Reading an antibody interface with a DUF4160 protein, mutation by mutation

Our target is a DUF4160 domain-containing protein from Burkholderiales, or possibly one domain of it, and our starting design is an antibody Fv that sits against a strand, a loop and a helix on its surface. Nothing here has been made or assayed: every structure and every effect on binding is computed.

Target: MKPKIAWVILNMPAVLPPFRAWRIVIYPNDHRPPHVHVLGVEEHARFELLCDLARVKLYSQKGFTLQQLRQLAAYLTRHIGQLCQQWENIHG

Starting design: VH: EVQLVESGGGLVQPGGSLRLSCAASGFNFRENSMHWVRQAPGKGLEWVASIDGYDGNTYYADSVKGRFTISADTSKNTAYLQMNSLRAEDTAVYYCARSSIGLTLNPEDDVTYWGQGTLVTVSS VL: DIQMTQSPSSLSASVGDRVTITCRASQDIDDWLAWYQQKPGKAPKLLIYSASNLASGVPSRFSGSRSGTDFTLTISSLQPEDFATYYCQQIYIVSDVLTFGQGTKVEIK

The two are predicted to dock like this:
């Protein structure tokens, strides 16, 4: 029997591989509209998932540079289909 | 090509009303925020109102809250500014402007783009 | 909310002069700032984005820099077509409020 992958505590809110040192997560207790959190040691950003446009919108941030936020937005947009599906799996 | 064309400016008496229109083309209205920015004669730029093209949320400068209403008709790619209870200090050139609702890899695309403006004169 | 304080409000200069205009943000905004040029009867035109990047078609005599919350627009050798009013603006990304400096009018001496 293969062990059930215990992604629960450490990986359940994480929905993509980290971008550099920053984790990409969806919290189970969050409310619509669809969004993701990007978490570093001192940094936090929230990006709204505009699923029908296949784009993201920065909602709030602390600690990131503009260049970092553009790179994050590009990374999230590249994976938007997966992120939107994972939002619906968690909150749907 | 992106275009923003304002119309509806003119002469109006204090206490009157006027509706400005901003016809937009060359971009997806739902991917942008639309703004009204005014400039009184010889003065600086003053933000007036904004509307998010995706979710329809609206925002107003304190100087116009309760008197002005920004709206959009996405089927016509047009933003509007309904101006009521006009005062002499509302006299200005009114610019329509747009910005992206999201960040792109080209930072130049995230800045404000402007129409040519329409003059509103509030005078007896 | 972030306030942008621009100085000077006006200056007089001659063709060929080096001109420096300053904009200060009320809090750290990293490089989230643009500079615009406005000529009478015209809409503002983008000069500098992300504090220091020259926009397409803008002459290289224009440059921007940042030190902390202080932002500087420099015209290295003023030309006749540069007599205009200049505005800084916080780049709009997480606020639905556009924030401008008060403007700097550059006049011929």
């Amino acid at each position: 029997m293969k062990p059930k992958i215990a992604w629960v505590i450490l990986n359940m809110p994480a929905v993509l591989p980290p971008f550099r040192a920053w984790r990409i997560v969806i919290y189970p207790n969050d409310h619509r509209p669809p969004h993701v959190h990007v978490l570093g040691v001192e940094e936090h950003a929230r990006f709204e998932l505009l699923c029908d446009l296949a784009r993201v919108k920065l909602y709030s941030q602390k600690g990131f540079t503009l260049q970092q936020l553009r790179q994050l937005a590009a990374y999230l947009t590249r994976h938007i289909g997966q992120l939107c599906q994972q939002w619906e799996n968690i909150h749907g | 090509e992106v275009q923003l064309v304002e119309s509806g400016g003119g002469l109006v008496q204090p206490g009157g009303s006027l509706r400005l229109s901003c016809a937009a083309s060359g971009f997806n209205f739902r991917e942008n925020s639309m703004h009204w920015v005014r400039q009184a004669p010889g003065k600086g730029l003053e933000w007036v109102a904004s509307i998010d093209g995706y979710d329809g949320n609206t925002y107003y400068a304190d100087s116009v809250k309760g008197r002005f209403t920004i709206s959009a008709d996405t089927s016509k790619n047009t933003a509007y500014l309904q101006m009521n209870s006009l005062r002499a200090e509302d006299t200005a050139v009114y610019y329509c402007a747009r910005s992206s609702i999201g960040l792109t890899l080209n930072p130049e695309d995230d800045v404000t783009y402007w129409g040519q403006g329409t003059l509103v004169t509030v005078s007896s | 909310d972030i306030q942008m304080t621009q100085s000077p409000s006006s200056l007089s200069a001659s063709v060929g002069d080096r001109v420096t205009i300053t904009c200060r943000a009320s809090q750290d905004i990293d490089d989230w700032l643009a500079w615009y040029q406005q000529k009478p009867g015209k809409a503002p035109k983008l000069l500098i984005y992300s504090a220091s990047n020259l926009a397409s078609g803008v002459p290289s005599r224009f440059s921007g820099s940042r030190s902390g919350t202080d932002f500087t627009l420099t015209i290295s050798s003023l030309q006749p077509e540069d007599f205009a009013t200049y505005y800084c603006q916080q780049i709009y990304i997480v606020s639905d409020v556009l924030t401008f400096g008060q403007g700097t009018k550059v006049e011929i001496k």

Binder residues carry H: for the heavy chain or L: for the light chain, and unprefixed residues are the target's. Numbering runs sequentially along each chain, without an antibody scheme.

In CDR-H1, H:Arg30 and H:Glu31 form salt bridges with Asp52 and Arg55. CDR-H2 lies against Leu50 and the loop that follows it, and pairs two aspartates with Lys57. CDR-H3 stretches from Leu50 to the helix bearing Leu69, Arg70 and Ala74, where Arg70 makes a salt bridge with H:Asp110 and a hydrogen bond with the backbone of H:Thr104. The light chain meets Leu58, Thr65, Leu66 and Leu69. Each trial is compared with the reference, the best design so far.

What happens if we make H:Asp55→Phe and H:Gly102→Ile together? The aspartate, in CDR-H2, bridges to Lys57 but lies near the like-charged Glu48, while the glycine, in CDR-H3, only grazes Arg55 and Val56. The pair is predicted to bind far better, and both mutations enter the reference. H:Phe55 packs against Pro33, Glu48 and Leu50, H:Ile102 rests on Arg55, and H:Ile101 moves from Leu50 to Lys57. Relieving a repulsion and covering more surface probably outweigh the lost salt bridge, though we cannot divide the credit.

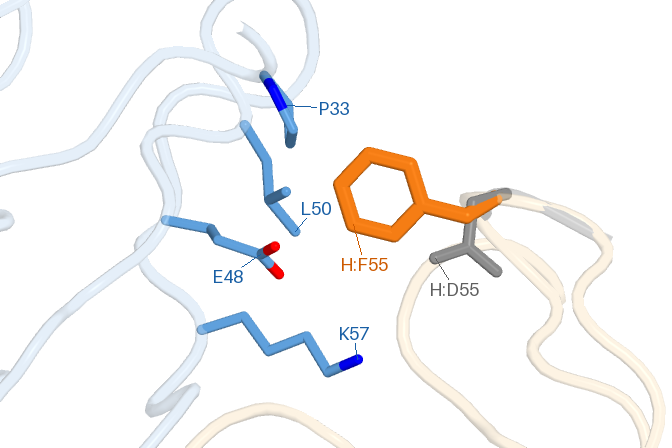
H:Asp55→Phe beside Pro33, Glu48, Leu50 and Lys57, with the old side chain gray, the new one orange and the target's residues blue. Throughout, dashed lines are the polar contacts of just the one model drawn; the text follows the consensus of the predictions, so the two can differ.

How about H:Ile102→Leu with H:Pro107→Asp, both in CDR-H3? The isoleucine lies on Arg55 and the proline on Arg70. This is expected to hurt a great deal, so the reference stays. The leucine still reaches Arg55, but the aspartate finds no lasting partner and the binder shifts. H:Glu31 loses its salt bridge, H:Thr104 loses its hydrogen bond, and H:Asp52 comes close to Glu48. Removing a rigid proline may loosen the loop, but either mutation could contribute.

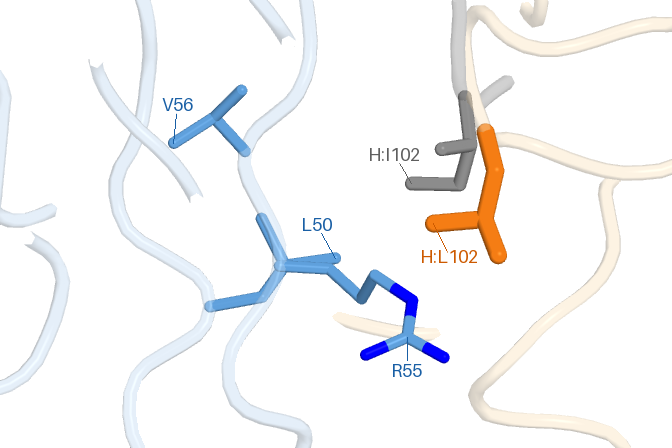
H:Ile102→Leu, shown with the target's Leu50, Arg55 and Val56.

Does H:Ile101→Thr matter, given that this CDR-H3 isoleucine now leans on Lys57? Predicted binding is about the same, and we keep the isoleucine. Threonine packs on the same lysine, which suggests that a smaller, more polar branched side chain can do this job.

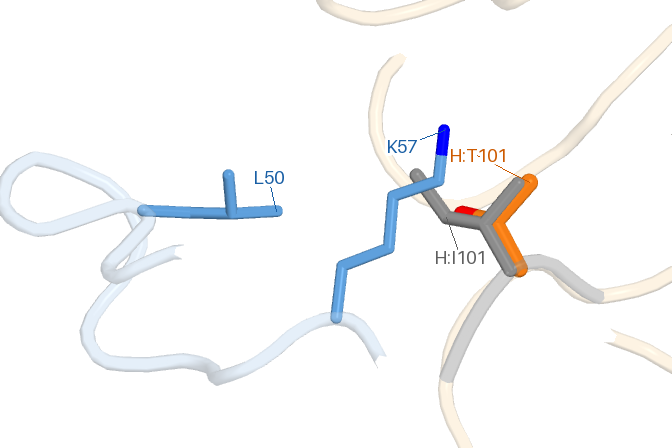
H:Ile101→Thr near the target's Leu50 and Lys57.

What would you expect from L:Trp32→Glu, which replaces a CDR-L1 ring lying on Leu66 with an acid? The computed effect is roughly neutral, and the mutation is not kept. Glutamate still touches Leu66 and adds a salt bridge to Arg70, while L:Asp30 also settles against Leu66. The new charge pair may simply offset the loss of a broad hydrophobic ring.

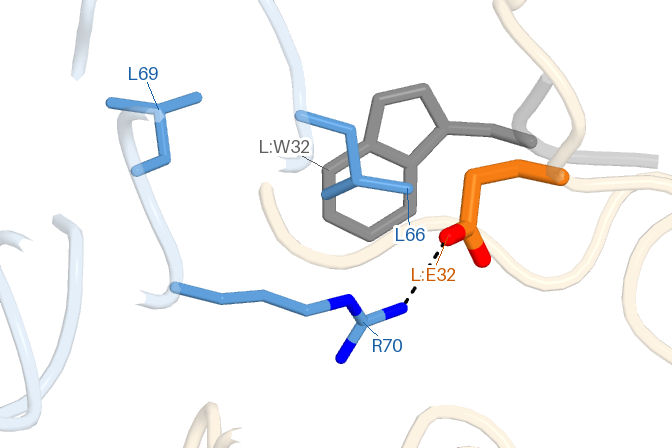
L:Trp32→Glu alongside the target's Leu66, Leu69 and Arg70.

Now take H:Phe55→Tyr with L:Val94→Ser: which way does it go? The phenylalanine covers Pro33, Glu48 and Leu50, and the valine, in CDR-L3, touches Leu58 and Tyr59. Little change in binding is predicted, so the reference stands. Tyrosine keeps all three contacts and hydrogen bonds to Glu48, whereas serine merely brushes Tyr59. Both mutations may be harmless, or a gain may cancel a loss.

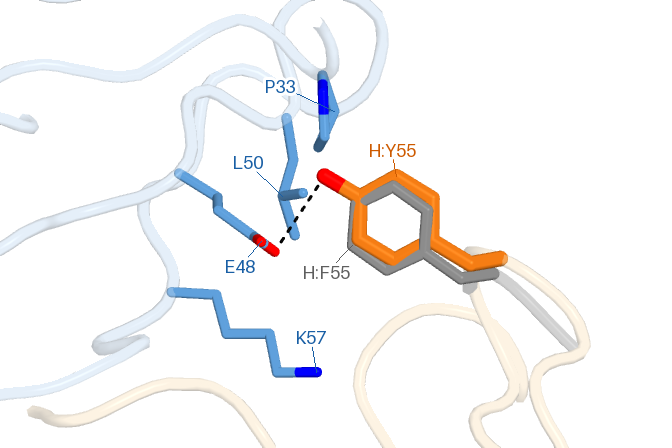
H:Phe55→Tyr among the target's Pro33, Glu48, Leu50 and Lys57.

What about H:Glu31→Tyr together with H:Tyr54→Phe? The glutamate packs on Arg55 and pairs with its charge. The tyrosine, in CDR-H2, lies over Leu50, Asp52 and Leu53 and hydrogen bonds to Asp52. The result is computed to be strongly unfavorable, and neither mutation is kept. H:Tyr31 touches Leu53 instead of Arg55, and H:Phe54 preserves the packing but has no hydroxyl for Asp52. Two polar links vanish at once, which is the likely cost, though their shares are unknown.

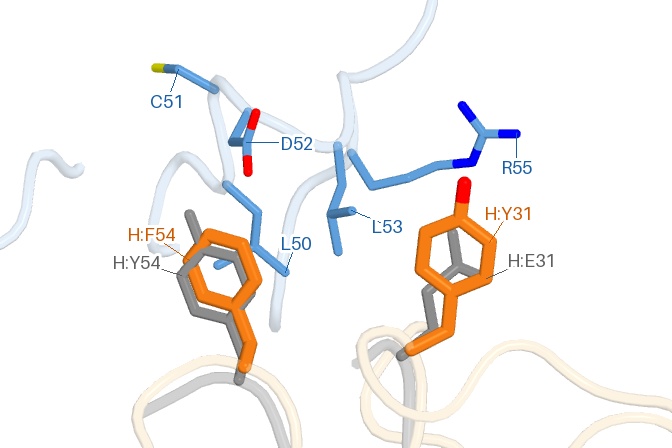
H:Tyr54→Phe and H:Glu31→Tyr, with the target's Leu50, Asp52, Leu53 and Arg55.

Suppose we swap one hydrophobic residue for another at two sites, with H:Phe55→Met and H:Leu103→Ile? The ring sits on Pro33, Glu48 and Leu50, and the CDR-H3 leucine on Leu69. This design is predicted to bind worse and is set aside. Isoleucine holds Leu69 and adds Arg70, but methionine makes no stable contact. A flexible chain probably cannot stand in for a flat ring there, although the isoleucine's branching could also play a part.

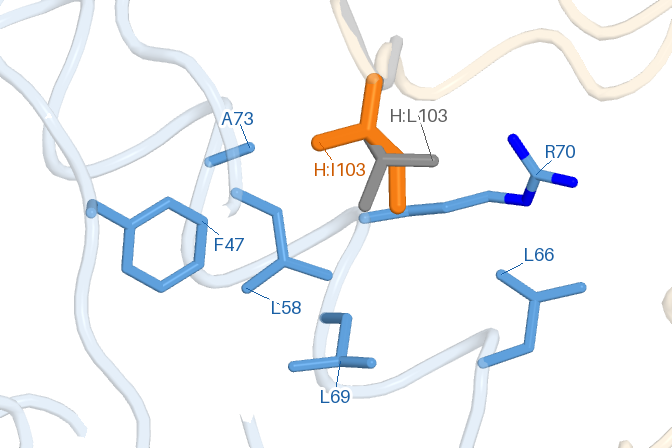
H:Leu103→Ile beside the target's Leu58, Leu66, Leu69, Arg70 and Ala73.

How does CDR-H1 respond to H:Asn28→Ser and H:Arg30→Ile? The asparagine hardly reaches Leu53, while the arginine packs on it and forms a salt bridge with Asp52. We expect these mutations to hurt, and the reference is unchanged. Serine falls out of contact, and isoleucine keeps only Leu53. The hydrogen bond from H:Tyr54 also moves from the side chain of Asp52 to its backbone. Leaving that carboxylate without its two partners is a plausible explanation.

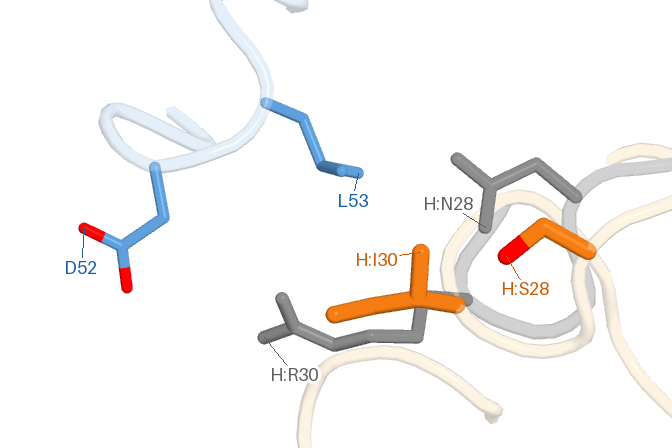
H:Arg30→Ile and H:Asn28→Ser near the target's Asp52 and Leu53.

What does H:Leu103→Trp do on its own, where the leucine touches just Leu69? Binding is predicted to be much worse, so the leucine stays. Yet tryptophan packs on Leu58, Leu66, Leu69, Arg70 and Ala73, and its backbone hydrogen bonds to that of Val56. Elsewhere, L:Trp32 gains Leu69 and H:Glu31 stops packing on Arg55. These contacts do not explain the outcome. The ring may be too bulky to fit between strand and helix without strain.

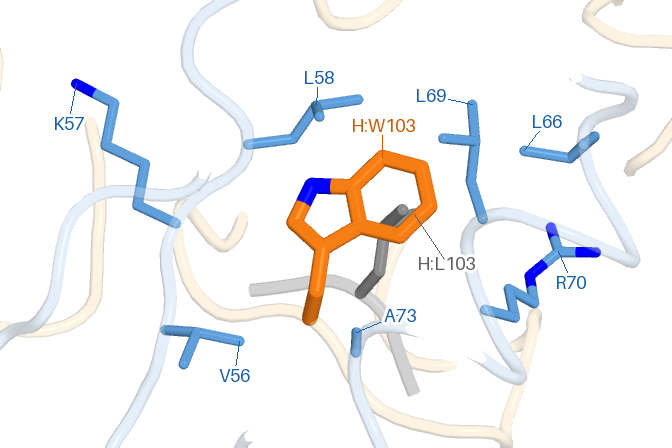
H:Leu103→Trp with the target's Val56, Leu58, Leu66, Leu69, Arg70 and Ala73.

Where does H:Pro107→Asp lead when paired with H:Val111→Arg? The proline rests on Arg70, and the valine, further along CDR-H3, has no regular contact with the target. The combination is computed to be unfavorable and is dropped. Neither new side chain engages the target steadily. Aspartate again fails to pair with Arg70, so the lost proline is a reasonable suspect, though the added arginine might disturb the loop too.

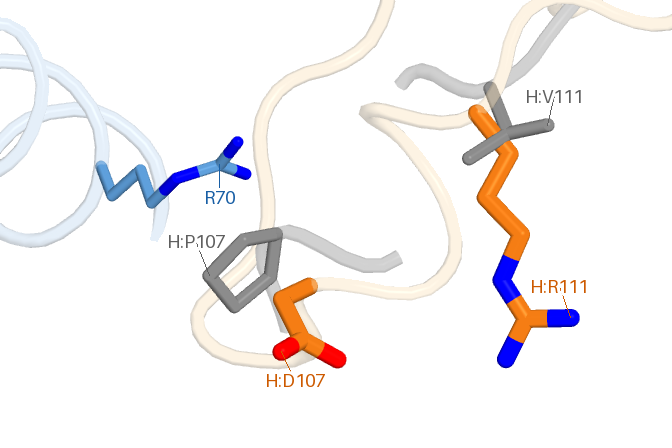
H:Pro107→Asp and H:Val111→Arg, shown with the target's Arg70.

And if we use neutral amides, in H:Pro107→Gln and L:Ser50→Gln? The proline packs on Arg70, which the CDR-L2 serine only skims. Worse binding is predicted, and we leave both as they were. H:Gln107 maintains contact with Arg70, and L:Gln50 reaches Leu66, so missing contacts are not an obvious cause. Proline's restraint on the backbone may be what counts, but this pair cannot prove it.

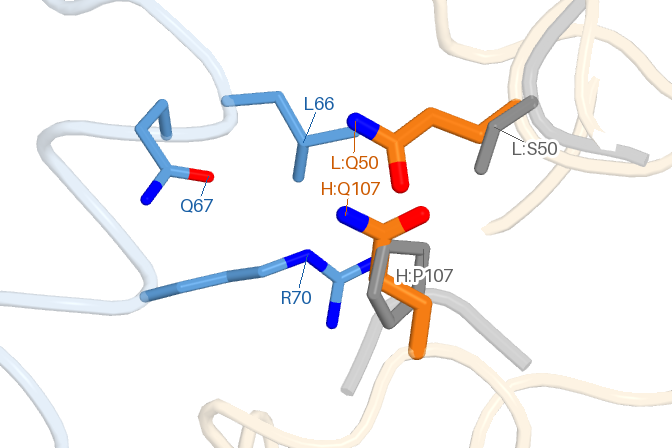
H:Pro107→Gln and L:Ser50→Gln next to the target's Leu66, Gln67 and Arg70.

What follows from H:Ile102→Phe, at a position where isoleucine packs on Arg55 alone? This mutation is expected to help, and it becomes part of the reference. The ring spreads across Leu50, Arg55, Val56 and Lys57, while H:Glu31 gives up its packing on Arg55. Arginine and lysine have long hydrocarbon stems beneath their charges, and these probably combine with the leucine and valine into a surface that suits a flat ring.

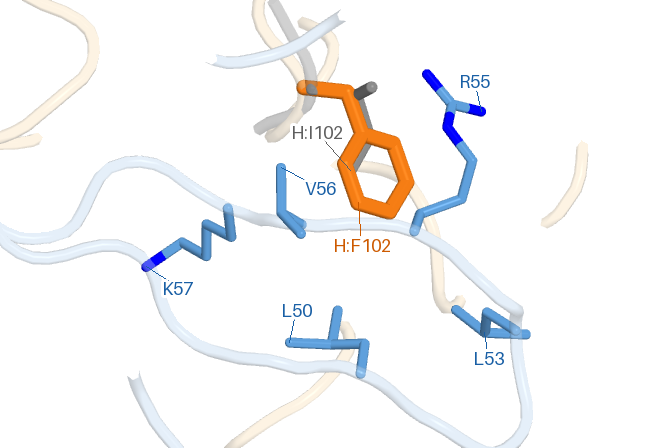
H:Ile102→Phe with the target's Leu50, Leu53, Arg55, Val56 and Lys57.

How would H:Tyr54→Met fare? Recall that the tyrosine covers Leu50, Asp52 and Leu53 and hydrogen bonds to the aspartate. It is computed to be highly unfavorable, and the tyrosine remains. Methionine touches both leucines but loses Asp52 entirely, and the neighboring H:Phe55 comes away from Pro33 and Glu48. Tyrosine thus appears both to anchor Asp52 and to position the adjacent ring. The earlier phenylalanine here also lacked the hydroxyl, which fits this reading.

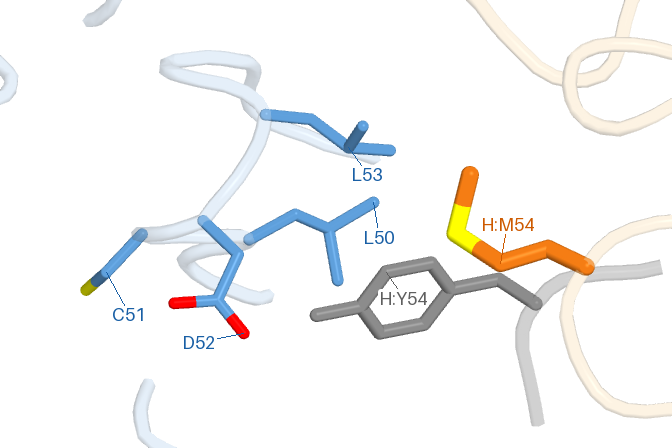
H:Tyr54→Met beside the target's Leu50, Cys51, Asp52 and Leu53.

What comes of L:Ile93→Lys, where the CDR-L3 isoleucine makes only glancing contact with Leu58? Predicted binding hardly moves, and the reference is retained. Lysine has no persistent partner, though L:Ser50 gains a hydrogen bond to Arg70 and L:Val94 reaches Ser60. This position seems peripheral enough to accept a charge.

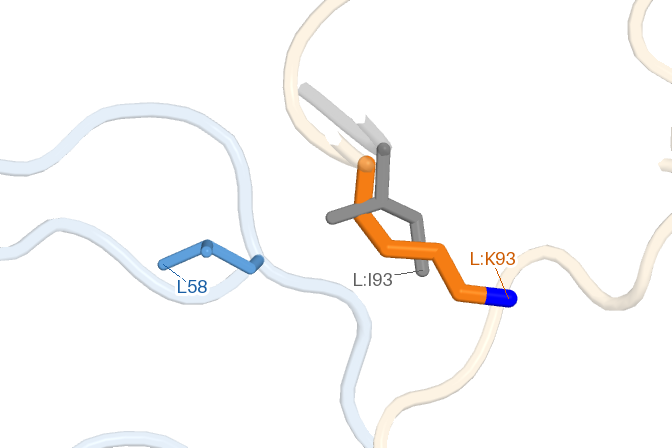
L:Ile93→Lys near the target's Leu58.

What about H:Pro107→Glu by itself, putting a longer acid where the proline meets Arg70? It is predicted to bind worse, so proline is kept. Glutamate packs on Arg70 without forming a salt bridge, L:Val94 loses Leu58, and L:Asp30 picks up Thr65. This single mutation ties a predicted loss to the position itself. Since every design with aspartate, glutamine or glutamate here falls behind, proline probably helps hold the shape of CDR-H3.

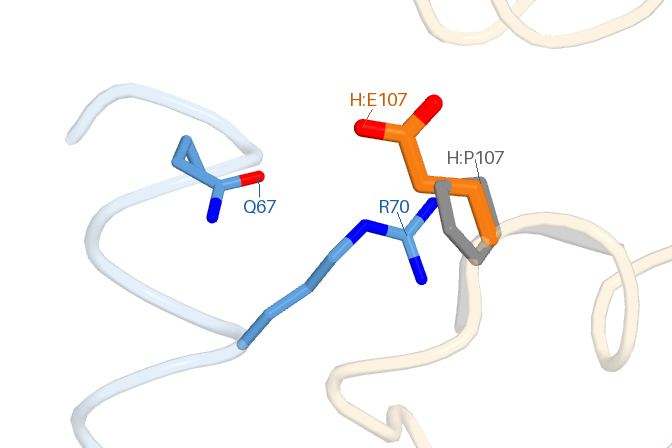
H:Pro107→Glu with the target's Gln67 and Arg70.

The best design overall carries H:Asp55→Phe and H:Gly102→Phe, the latter reached by way of isoleucine. It is predicted to bind far better than the start, and its interface is modelled with confidence.

Final design: VH: EVQLVESGGGLVQPGGSLRLSCAASGFNFRENSMHWVRQAPGKGLEWVASIDGYFGNTYYADSVKGRFTISADTSKNTAYLQMNSLRAEDTAVYYCARSSIFLTLNPEDDVTYWGQGTLVTVSS VL: DIQMTQSPSSLSASVGDRVTITCRASQDIDDWLAWYQQKPGKAPKLLIYSASNLASGVPSRFSGSRSGTDFTLTISSLQPEDFATYYCQQIYIVSDVLTFGQGTKVEIK

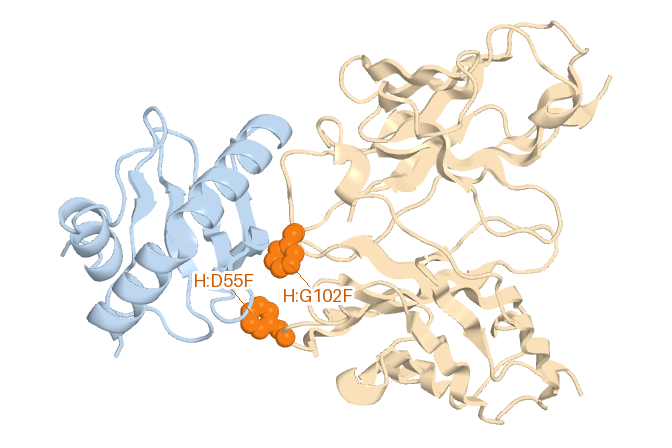
The whole final complex, with the target pale blue, the binder pale orange and the side chains that differ from the start as orange spheres.

So what does this target want? The predictions favor aromatic rings around Leu50: phenylalanine, or perhaps tyrosine, at H:55 over Pro33 and Glu48, phenylalanine at H:102 along Arg55 to Lys57, and tyrosine at H:54. They favor polar partners for Asp52, supplied by that tyrosine's hydroxyl and H:Arg30. Against the helix, they favor a moderately sized leucine at H:103 and proline at H:107. The salt bridges from H:Asp52 to Lys57 and from H:Asp110 to Arg70 persist, as do the contacts of H:Thr104 and H:Leu105 with the helix, but none of these four residues is varied.

H:101, L:32 and L:93 each tolerate the one substitution tried. The predictions argue against methionine in place of the CDR-H2 rings, tryptophan at H:103, and giving up the proline for an acid near Arg70. Here, an extra contact or a nearby opposite charge is not enough to expect better binding.